# Nanobody mutations against a thioesterase-like protein

The nanobody covers a surface where a helix, a loop and neighbouring strands meet. Hydrophobic side chains lie in the middle of this patch, with charged ones around its rim. The target is the fluoroacetyl-CoA-specific thioesterase-like domain-containing protein of Copranaerobaculum intestinale, possibly just one domain of it.

Target sequence: MEFTVADFMSAKQVGSGDADVLATPIMIAWMENAAKHALQPFLEAGETTVGIHVDCSHDAASPIGINVKVTAVVKEVHRRIITFDVYAEDAKGPIGRGTHERAVVLSDRFMRKAAERSL

Starting nanobody: QVQLVESGGGSVQAGGSLRLSCAASGNSAFLLWAGWFRQGPGKEREGVASIITFLDRTYYTDSVKGRFTISQDNAKNTIYLQMNSLKPEDTAMYFCAGSKTGVSRVDAVGAVEYWGRGTQVTVSS

Backbone model:
């Protein structure tokens, strides 16, 4: 998947740092997005996946306006939990990498359980 | 970098059974989906059965429903096709197939990332 670094995605605007470069949490969100989309075609109505683990490094700074390619590749499958290797790169090379886990859940059941936390 | 190797093909009389196996090997040999395709003489390759590995969800073409069963052993990175009540029209080269990406429909030849070499199944009347 490919993304362009927008001004609102910077560490400065997100509040995770002071620099006008891609915020680490946004790169992680892109990695999650890539992994989510890898599973989406196999799901039926009422099913979704949720992120349950991230272990990533952010190895290079990306200025506003550059294009970033994000790839998620299955590393391991154990029941309804899928582990991905995740990579981010720009035209100059790798900018981040790590692992990400997603679990398959039933959307309605998941949201009902989440709502119980506000009671 | 996934290598798929089929086994279990052979010749059998109509009404008989065969079990095909497909072992996946290589660095990071896990697949998001896997399946079996077949190609009979003078015919195009067609989907037979598939499995979504992380859901254990199976699909079958109509001509094999009730006769064929796809299954998996994730610990061994192996998928199986149990073929019962075989008919002469089941005669074909059977191919193991799979993908590590979610871009494919499980019944589409063009969506397959990895192919096995095939194993011949011959059903005599």
């Amino acid at each position: 998947m490919e993304f362009t670094v927008a001004d609102f995605m910077s560490a400065k605007q997100v509040g995770s740092g002071d620099a006008d470069v891609l915020a680490t949490p946004i790169m992680i969100a892109w990695m999650e997005n890539a992994a989510k989309h890898a599973l989406q075609p196999f799901l039926e109505a009422g099913e979704t996946t949720v992120g349950i683990h991230v272990d990533c490094s952010h190895d290079a700074a990306s200025p506003i306006g550059i294009n970033v390619k994000v790839t998620a590749v299955v590393k391991e499958v154990h029941r309804r939990i899928i582990t991905f290797d995740v990579y981010a790169e720009d035209a100059k090379g790798p900018i981040g990498r790590g692992t990400h886990e997603r679990a398959v859940v039933l959307s309605d059941r998941f949201m009902r359980k989440a709502a119980e936390r506000s009671l | 970098q996934v290598q798929l190797v089929e086994s279990g093909g052979g010749s059998v009389q109509a009404g008989g059974s065969l079990r095909l196996s497909c072992a996946a090997s290589g660095n990071s040999a896990f697949l998001l989906w896997a399946g079996w395709f077949r190609q009979g003489p003078g015919k195009e390759r067609e989907g037979v059965a598939s499995i979504i590995t992380f859901l254990d969800r199976t699909y079958y073409t109509d001509s094999v429903k009730g006769r064929f069963t796809i299954s998996q052993d994730n610990a061994k990175n192996t998928i199986y096709l149990q073929m019962n009540s075989l008919k002469p029209e089941d005669t074909a080269m059977y191919f193991c197939a799979g993908s590590k990406t979610g871009v494919s429909r499980v019944d589409a030849v063009g969506a397959v990332e990895y192919w096995g070499r095939g194993t011949q199944v011959t059903v005599s009347s």

Residues are numbered sequentially along each chain, not by an antibody scheme. All structures and binding effects here are computed rather than measured, so they may be mistaken. Each mutant is made from, and compared with, the template, meaning the best design so far. Mutations always refer to the nanobody.

## S28→T/T101→M

S28 in CDR1 hydrogen-bonds to the backbone of target V74, while T101 in CDR3 only grazes target A38 and F42. What happens with threonine at 28 and methionine at 101?

Prediction: Computed binding goes down, and the template stays. The mutant has no reliable modelled position on the target. Threonine keeps a hydroxyl, but its extra methyl may disturb the hydrogen bond, or the longer methionine may not fit.

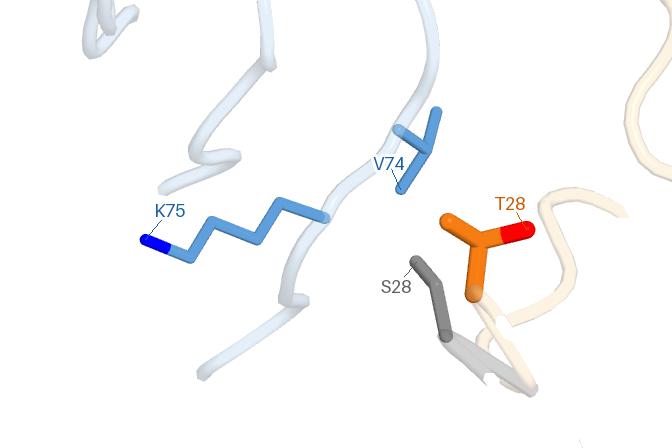
S28→T near target V74 and K75, with the old side chain gray, the new one orange and target residues blue. Only one of the repeated predictions is pictured each time, with dashes for its possible hydrogen bonds; a bond that most other predictions lack is treated as absent in the text.

## S28→W/G102→K

S28 bonds to target V74, and G102 in CDR3 forms a backbone-to-backbone hydrogen bond with target A38. How do tryptophan and lysine fare in these places?

Prediction: The pair is predicted to impair binding and is dropped. Its placement is uncertain. Tryptophan removes the serine hydroxyl and adds much bulk, while lysine brings charge toward a hydrophobic stretch of helix. Either could be responsible.

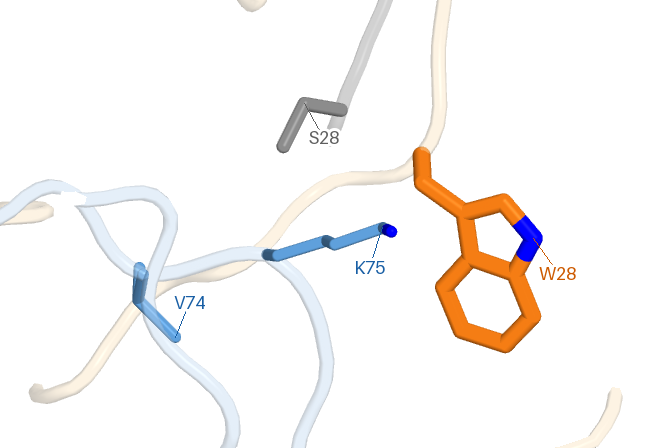
S28→W, laid onto the template's pose, with target V74 and K75.

## R57→D/G102→T

R57 in CDR2 lies against target E44 and forms salt bridges with E44 and E47, though the like-charged target R80 is close. What follows when it becomes aspartate and G102, bonded to target A38, becomes threonine?

Prediction: Computed binding falls, so neither mutation is kept. No dependable complex emerges. Aspartate would face two glutamates with a charge like their own, a plausible cause, although threonine may also constrain the loop.

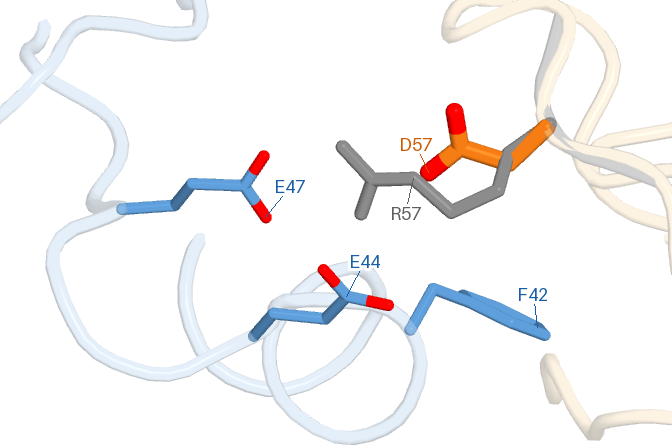
R57→D, laid onto the template's pose, with target F42, E44 and E47.

## L55→F

L55 in CDR2 rests against target V104. What does an aromatic ring do here?

Prediction: This single mutation is predicted to impair binding, and leucine stays. The modelled docking becomes unreliable. Both residues are hydrophobic, so the larger, rigid shape of phenylalanine is the likely difficulty.

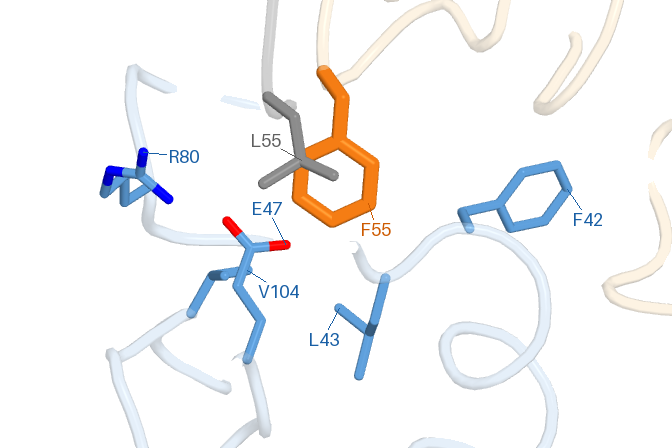
L55→F with target F42, L43, E47, R80 and V104.

## F30→A/K100→R

F30 in CDR1 lies against target K75 and E76. K100 in CDR3 contacts target V73 and V74 and hydrogen-bonds to the V74 backbone. What comes of trimming the first to alanine and exchanging the second for arginine?

Prediction: Computed binding goes up, and this mutant becomes the template. A30 now touches target V74, while R100 contacts both valines without the hydrogen bond. A small residue may let CDR1 settle closer to the strand, but the two mutations cannot be credited separately.

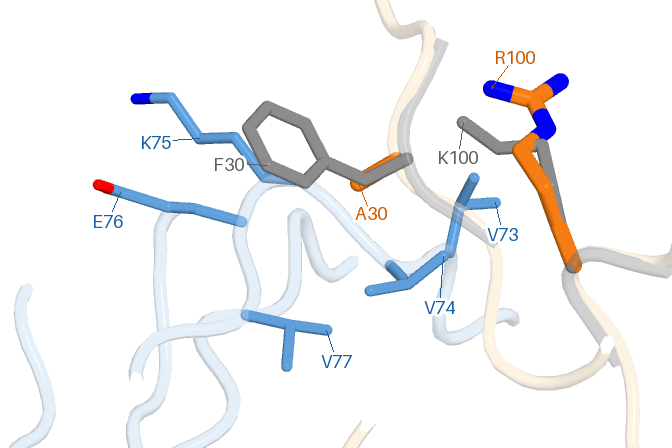
F30→A/K100→R with target V73, V74, K75, E76 and V77.

## I52→V/G102→W

I52 in CDR2 contacts target F42. In the current template, G102 only brushes target A38, P41 and F42. How does the nanobody respond to valine at 52 and tryptophan at 102?

Prediction: The changes are predicted to improve binding, and both are carried forward. V52 still reaches target F42, and W102 lies against target P41 and F42. Proline and phenylalanine make good partners for an aromatic ring, so the added packing probably helps, though valine may contribute too.

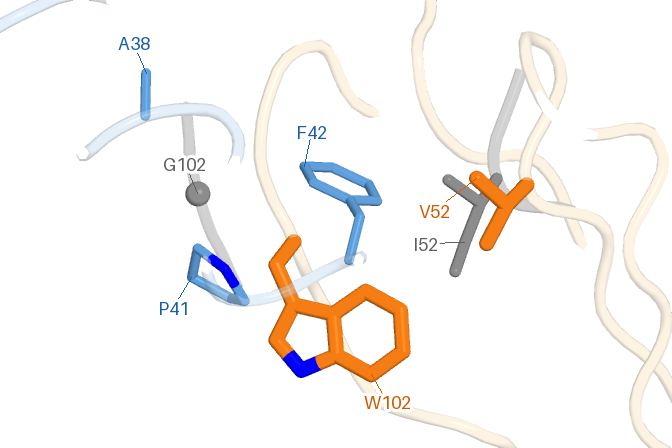
I52→V/G102→W with target A38, P41 and F42.

## A30→F/W102→Q

A30 touches target V74, and W102 covers target P41 and F42. What if phenylalanine returns to 30 while 102 becomes glutamine?

Prediction: Computed binding drops sharply, and the template is unchanged. The mutant cannot be placed with confidence. Glutamine would be a poor substitute for a ring on this nonpolar surface, and renewed bulk at 30 could add to the loss.

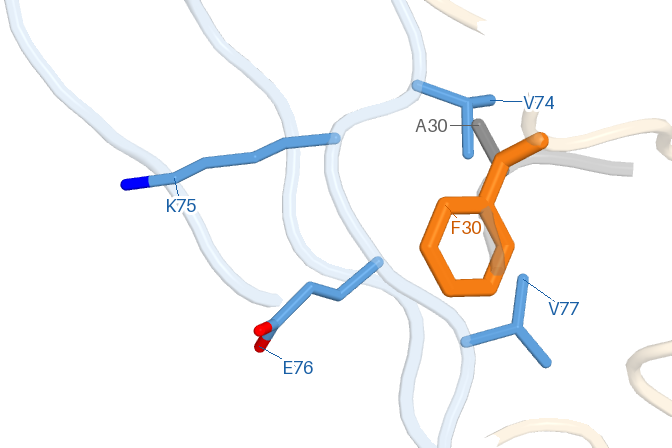
A30→F with target V74, K75, E76 and V77.

## N27→H/R100→K

N27 in CDR1 makes only glancing contact with target K75, and R100 now only skims target V73 and V74. What is the effect of histidine at 27 together with the original lysine at 100?

Prediction: Computed binding rises, giving a new template. K100 sits against both valines and regains its hydrogen bond to the target V74 backbone, and nanobody A30 gains contact with target E76. H27 has no lasting contact with the target. The restored bond is the likelier explanation, but an indirect effect of histidine remains possible.

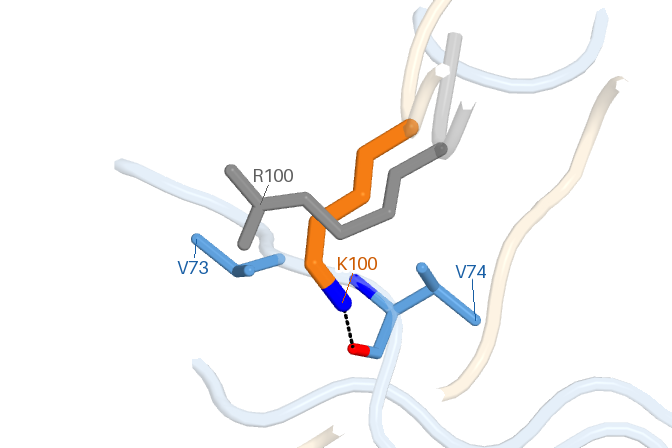
R100→K with target V73 and V74.

## L55→M

L55 contacts target V104. How does flexible, unbranched methionine compare?

Prediction: Methionine is predicted to impair binding and is not adopted. M55 keeps the contact with target V104 and also reaches target R80, so the contacts alone do not explain the decline. Taken with the phenylalanine mutant, this suggests that the site prefers leucine's compact, branched shape.

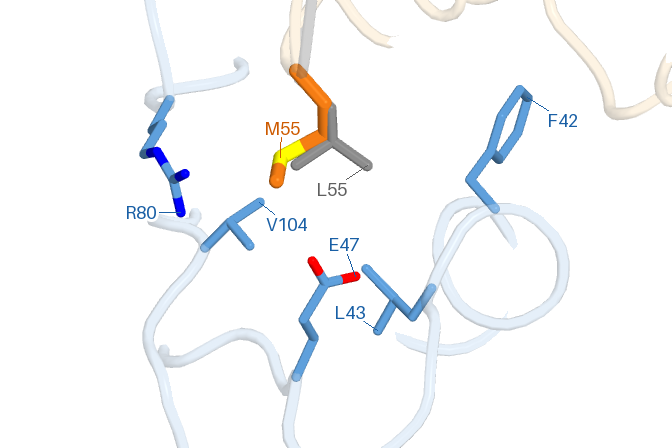
L55→M with target F42, L43, E47, R80 and V104.

## A30→F/W102→K

A30 now lies against target E76, and W102 against target P41 and F42. What do phenylalanine at 30 and lysine at 102 bring?

Prediction: Computed binding goes down steeply, and both are discarded. The model yields no trustworthy arrangement. Losing the ring at 102 is again a plausible cause, but both mutants that remove it so far also restore F30, leaving the effects entangled.

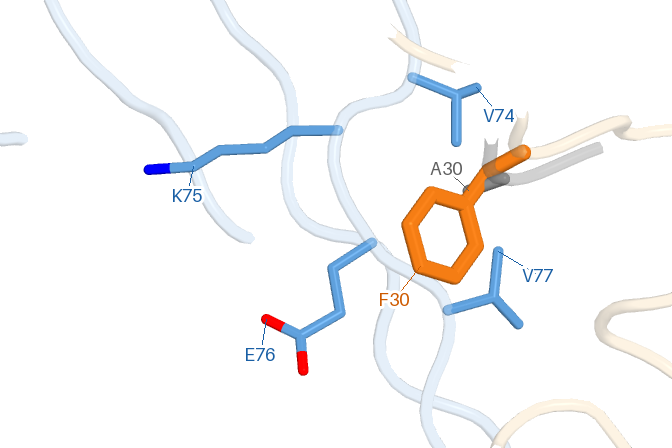
A30→F with target V74, K75, E76 and V77.

## A30→R/F54→I

A30 contacts target E76, while F54 in CDR2 nestles among target L39, F42, I82 and V104. How do arginine at 30 and isoleucine at 54 affect the complex?

Prediction: Together they are predicted to impair binding severely, so the template stands. The binding geometry is unresolved. Isoleucine may be unable to fill the space that the ring spans between helix and strands. Arginine could pair with target E76, but could also crowd the site or repel target K75.

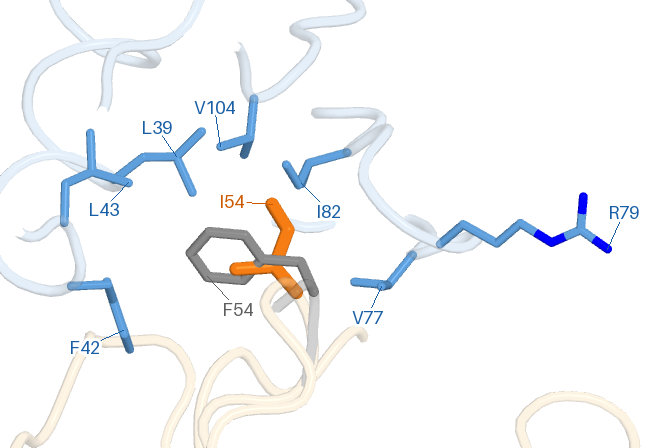
F54→I, laid onto the template's pose, with target L39, F42, L43, V77, R79, I82 and V104.

## W102→Y

W102 lies over target P41 and F42. What changes with tyrosine in its place?

Prediction: Computed binding goes up, and tyrosine joins the template. Y102 keeps both contacts, and nanobody L55 gains one with target L43. Here the improvement belongs to a single mutation. The smaller ring may preserve the aromatic packing while letting the neighbouring loops seat more closely.

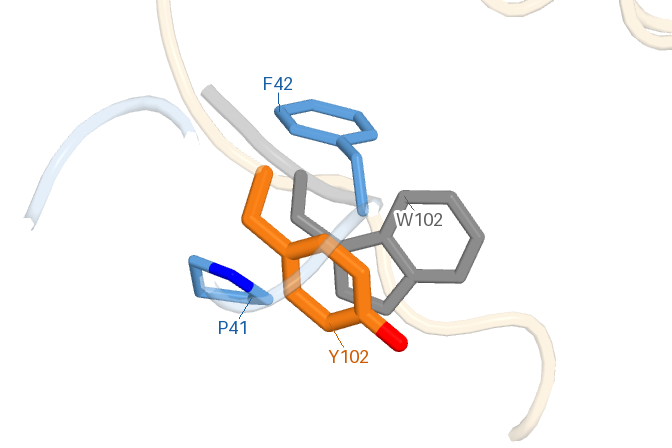
W102→Y with target P41 and F42.

## L31→R/Y102→R

L31 in CDR1 lightly touches target V74 and V77, and Y102 rests on target P41 and F42. What happens if both become arginine?

Prediction: Computed binding suffers a large fall, and the mutant is set aside. R31 only grazes target V77, and R102 only grazes target F42. Three other nanobody residues lose contacts: L55 with target L43, framework N74 with target V77, and K100 with target V73. Two long, charged side chains near hydrophobic surface seem to loosen the wider interface, though their shares are unknown.

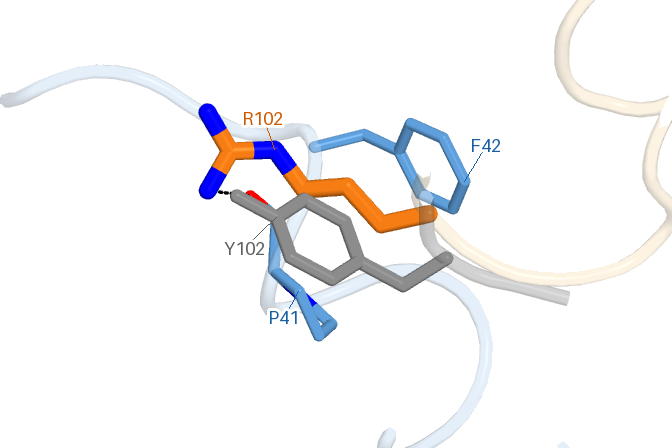
Y102→R with target P41 and F42.

## L32→S/R57→W

L32 in CDR1 contacts target L39, F42 and V74, and R57 forms salt bridges with target E44 and E47. What results from serine at 32 and tryptophan at 57?

Prediction: The combination is predicted to impair binding greatly and is not retained. No convincing docked structure is found. Serine would leave hydrophobic surface uncovered, and tryptophan cannot form salt bridges, so either loss could matter.

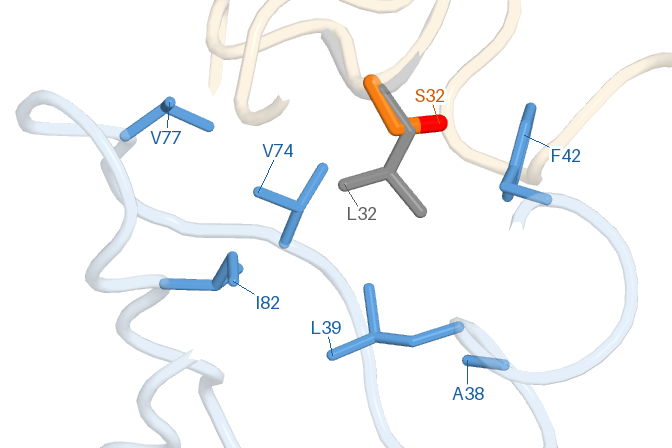
L32→S, laid onto the template's pose, with target A38, L39, F42, V74, V77 and I82.

## L32→V/F54→Y

L32 and F54 both contact target L39 and F42, with L32 also reaching target V74 and F54 reaching target I82 and V104. How do the related residues valine and tyrosine perform?

Prediction: Computed binding goes far down, leaving the template as it is. The mutant's position on the target is unclear. Valine has a shorter reach, and tyrosine would bring a hydroxyl into nonpolar surroundings. The result suggests that at least one of these positions needs a close fit.

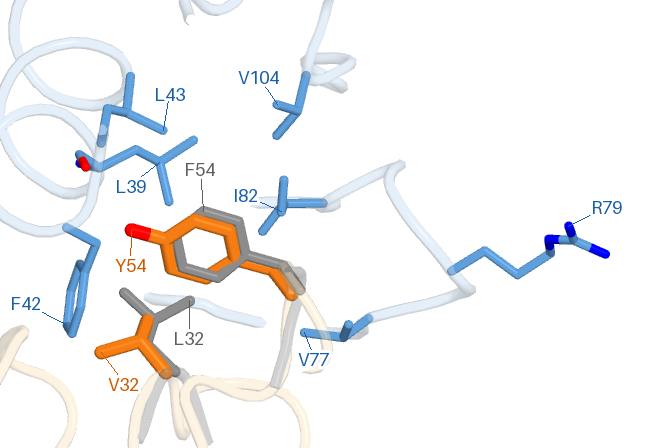
L32→V/F54→Y, laid onto the template's pose, with target L39, F42, L43, V77, R79, I82 and V104.

## The resulting design and what the target wants

The best design overall is the template made by W102→Y. It differs from the start by N27→H/F30→A/I52→V/G102→Y, with K100 restored. Its computed binding is far better than the starting nanobody's, and its interface is modelled with confidence.

Final nanobody: QVQLVESGGGSVQAGGSLRLSCAASGHSAALLWAGWFRQGPGKEREGVASIVTFLDRTYYTDSVKGRFTISQDNAKNTIYLQMNSLKPEDTAMYFCAGSKTYVSRVDAVGAVEYWGRGTQVTVSS

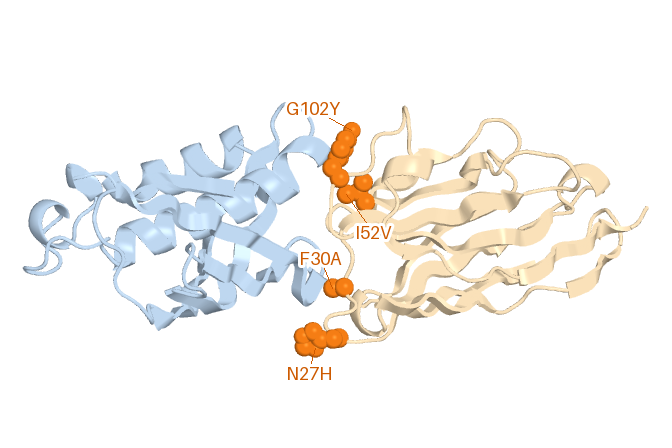
The final complex, with the target pale blue, the nanobody pale orange and side chains that differ from the start as orange spheres.

The predictions favor a closely fitted hydrophobic cover around target F42, supplied by nanobody L32, W33, V52, F54, L55 and Y102. Leucine at 32 and phenylalanine at 54 span the gap between the target's helix and strands. The clearest preferences, from single mutations, are leucine over phenylalanine or methionine at 55, and tyrosine over tryptophan at 102, where the ring covers target P41 and F42.

At the rim, the predictions favor nanobody S28 and K100 for hydrogen bonds to the target V74 backbone, a small residue at 30 beside target K75 and E76, and positive R57 facing target E44 and E47.

They argue against shrinking or adding polarity to 32 and 54, putting bulk at 28 or 30, removing the positive charge at 57, and placing a nonaromatic polar or charged side chain at 102. These cautions come from paired mutations, so each is less certain than the single-mutation comparisons.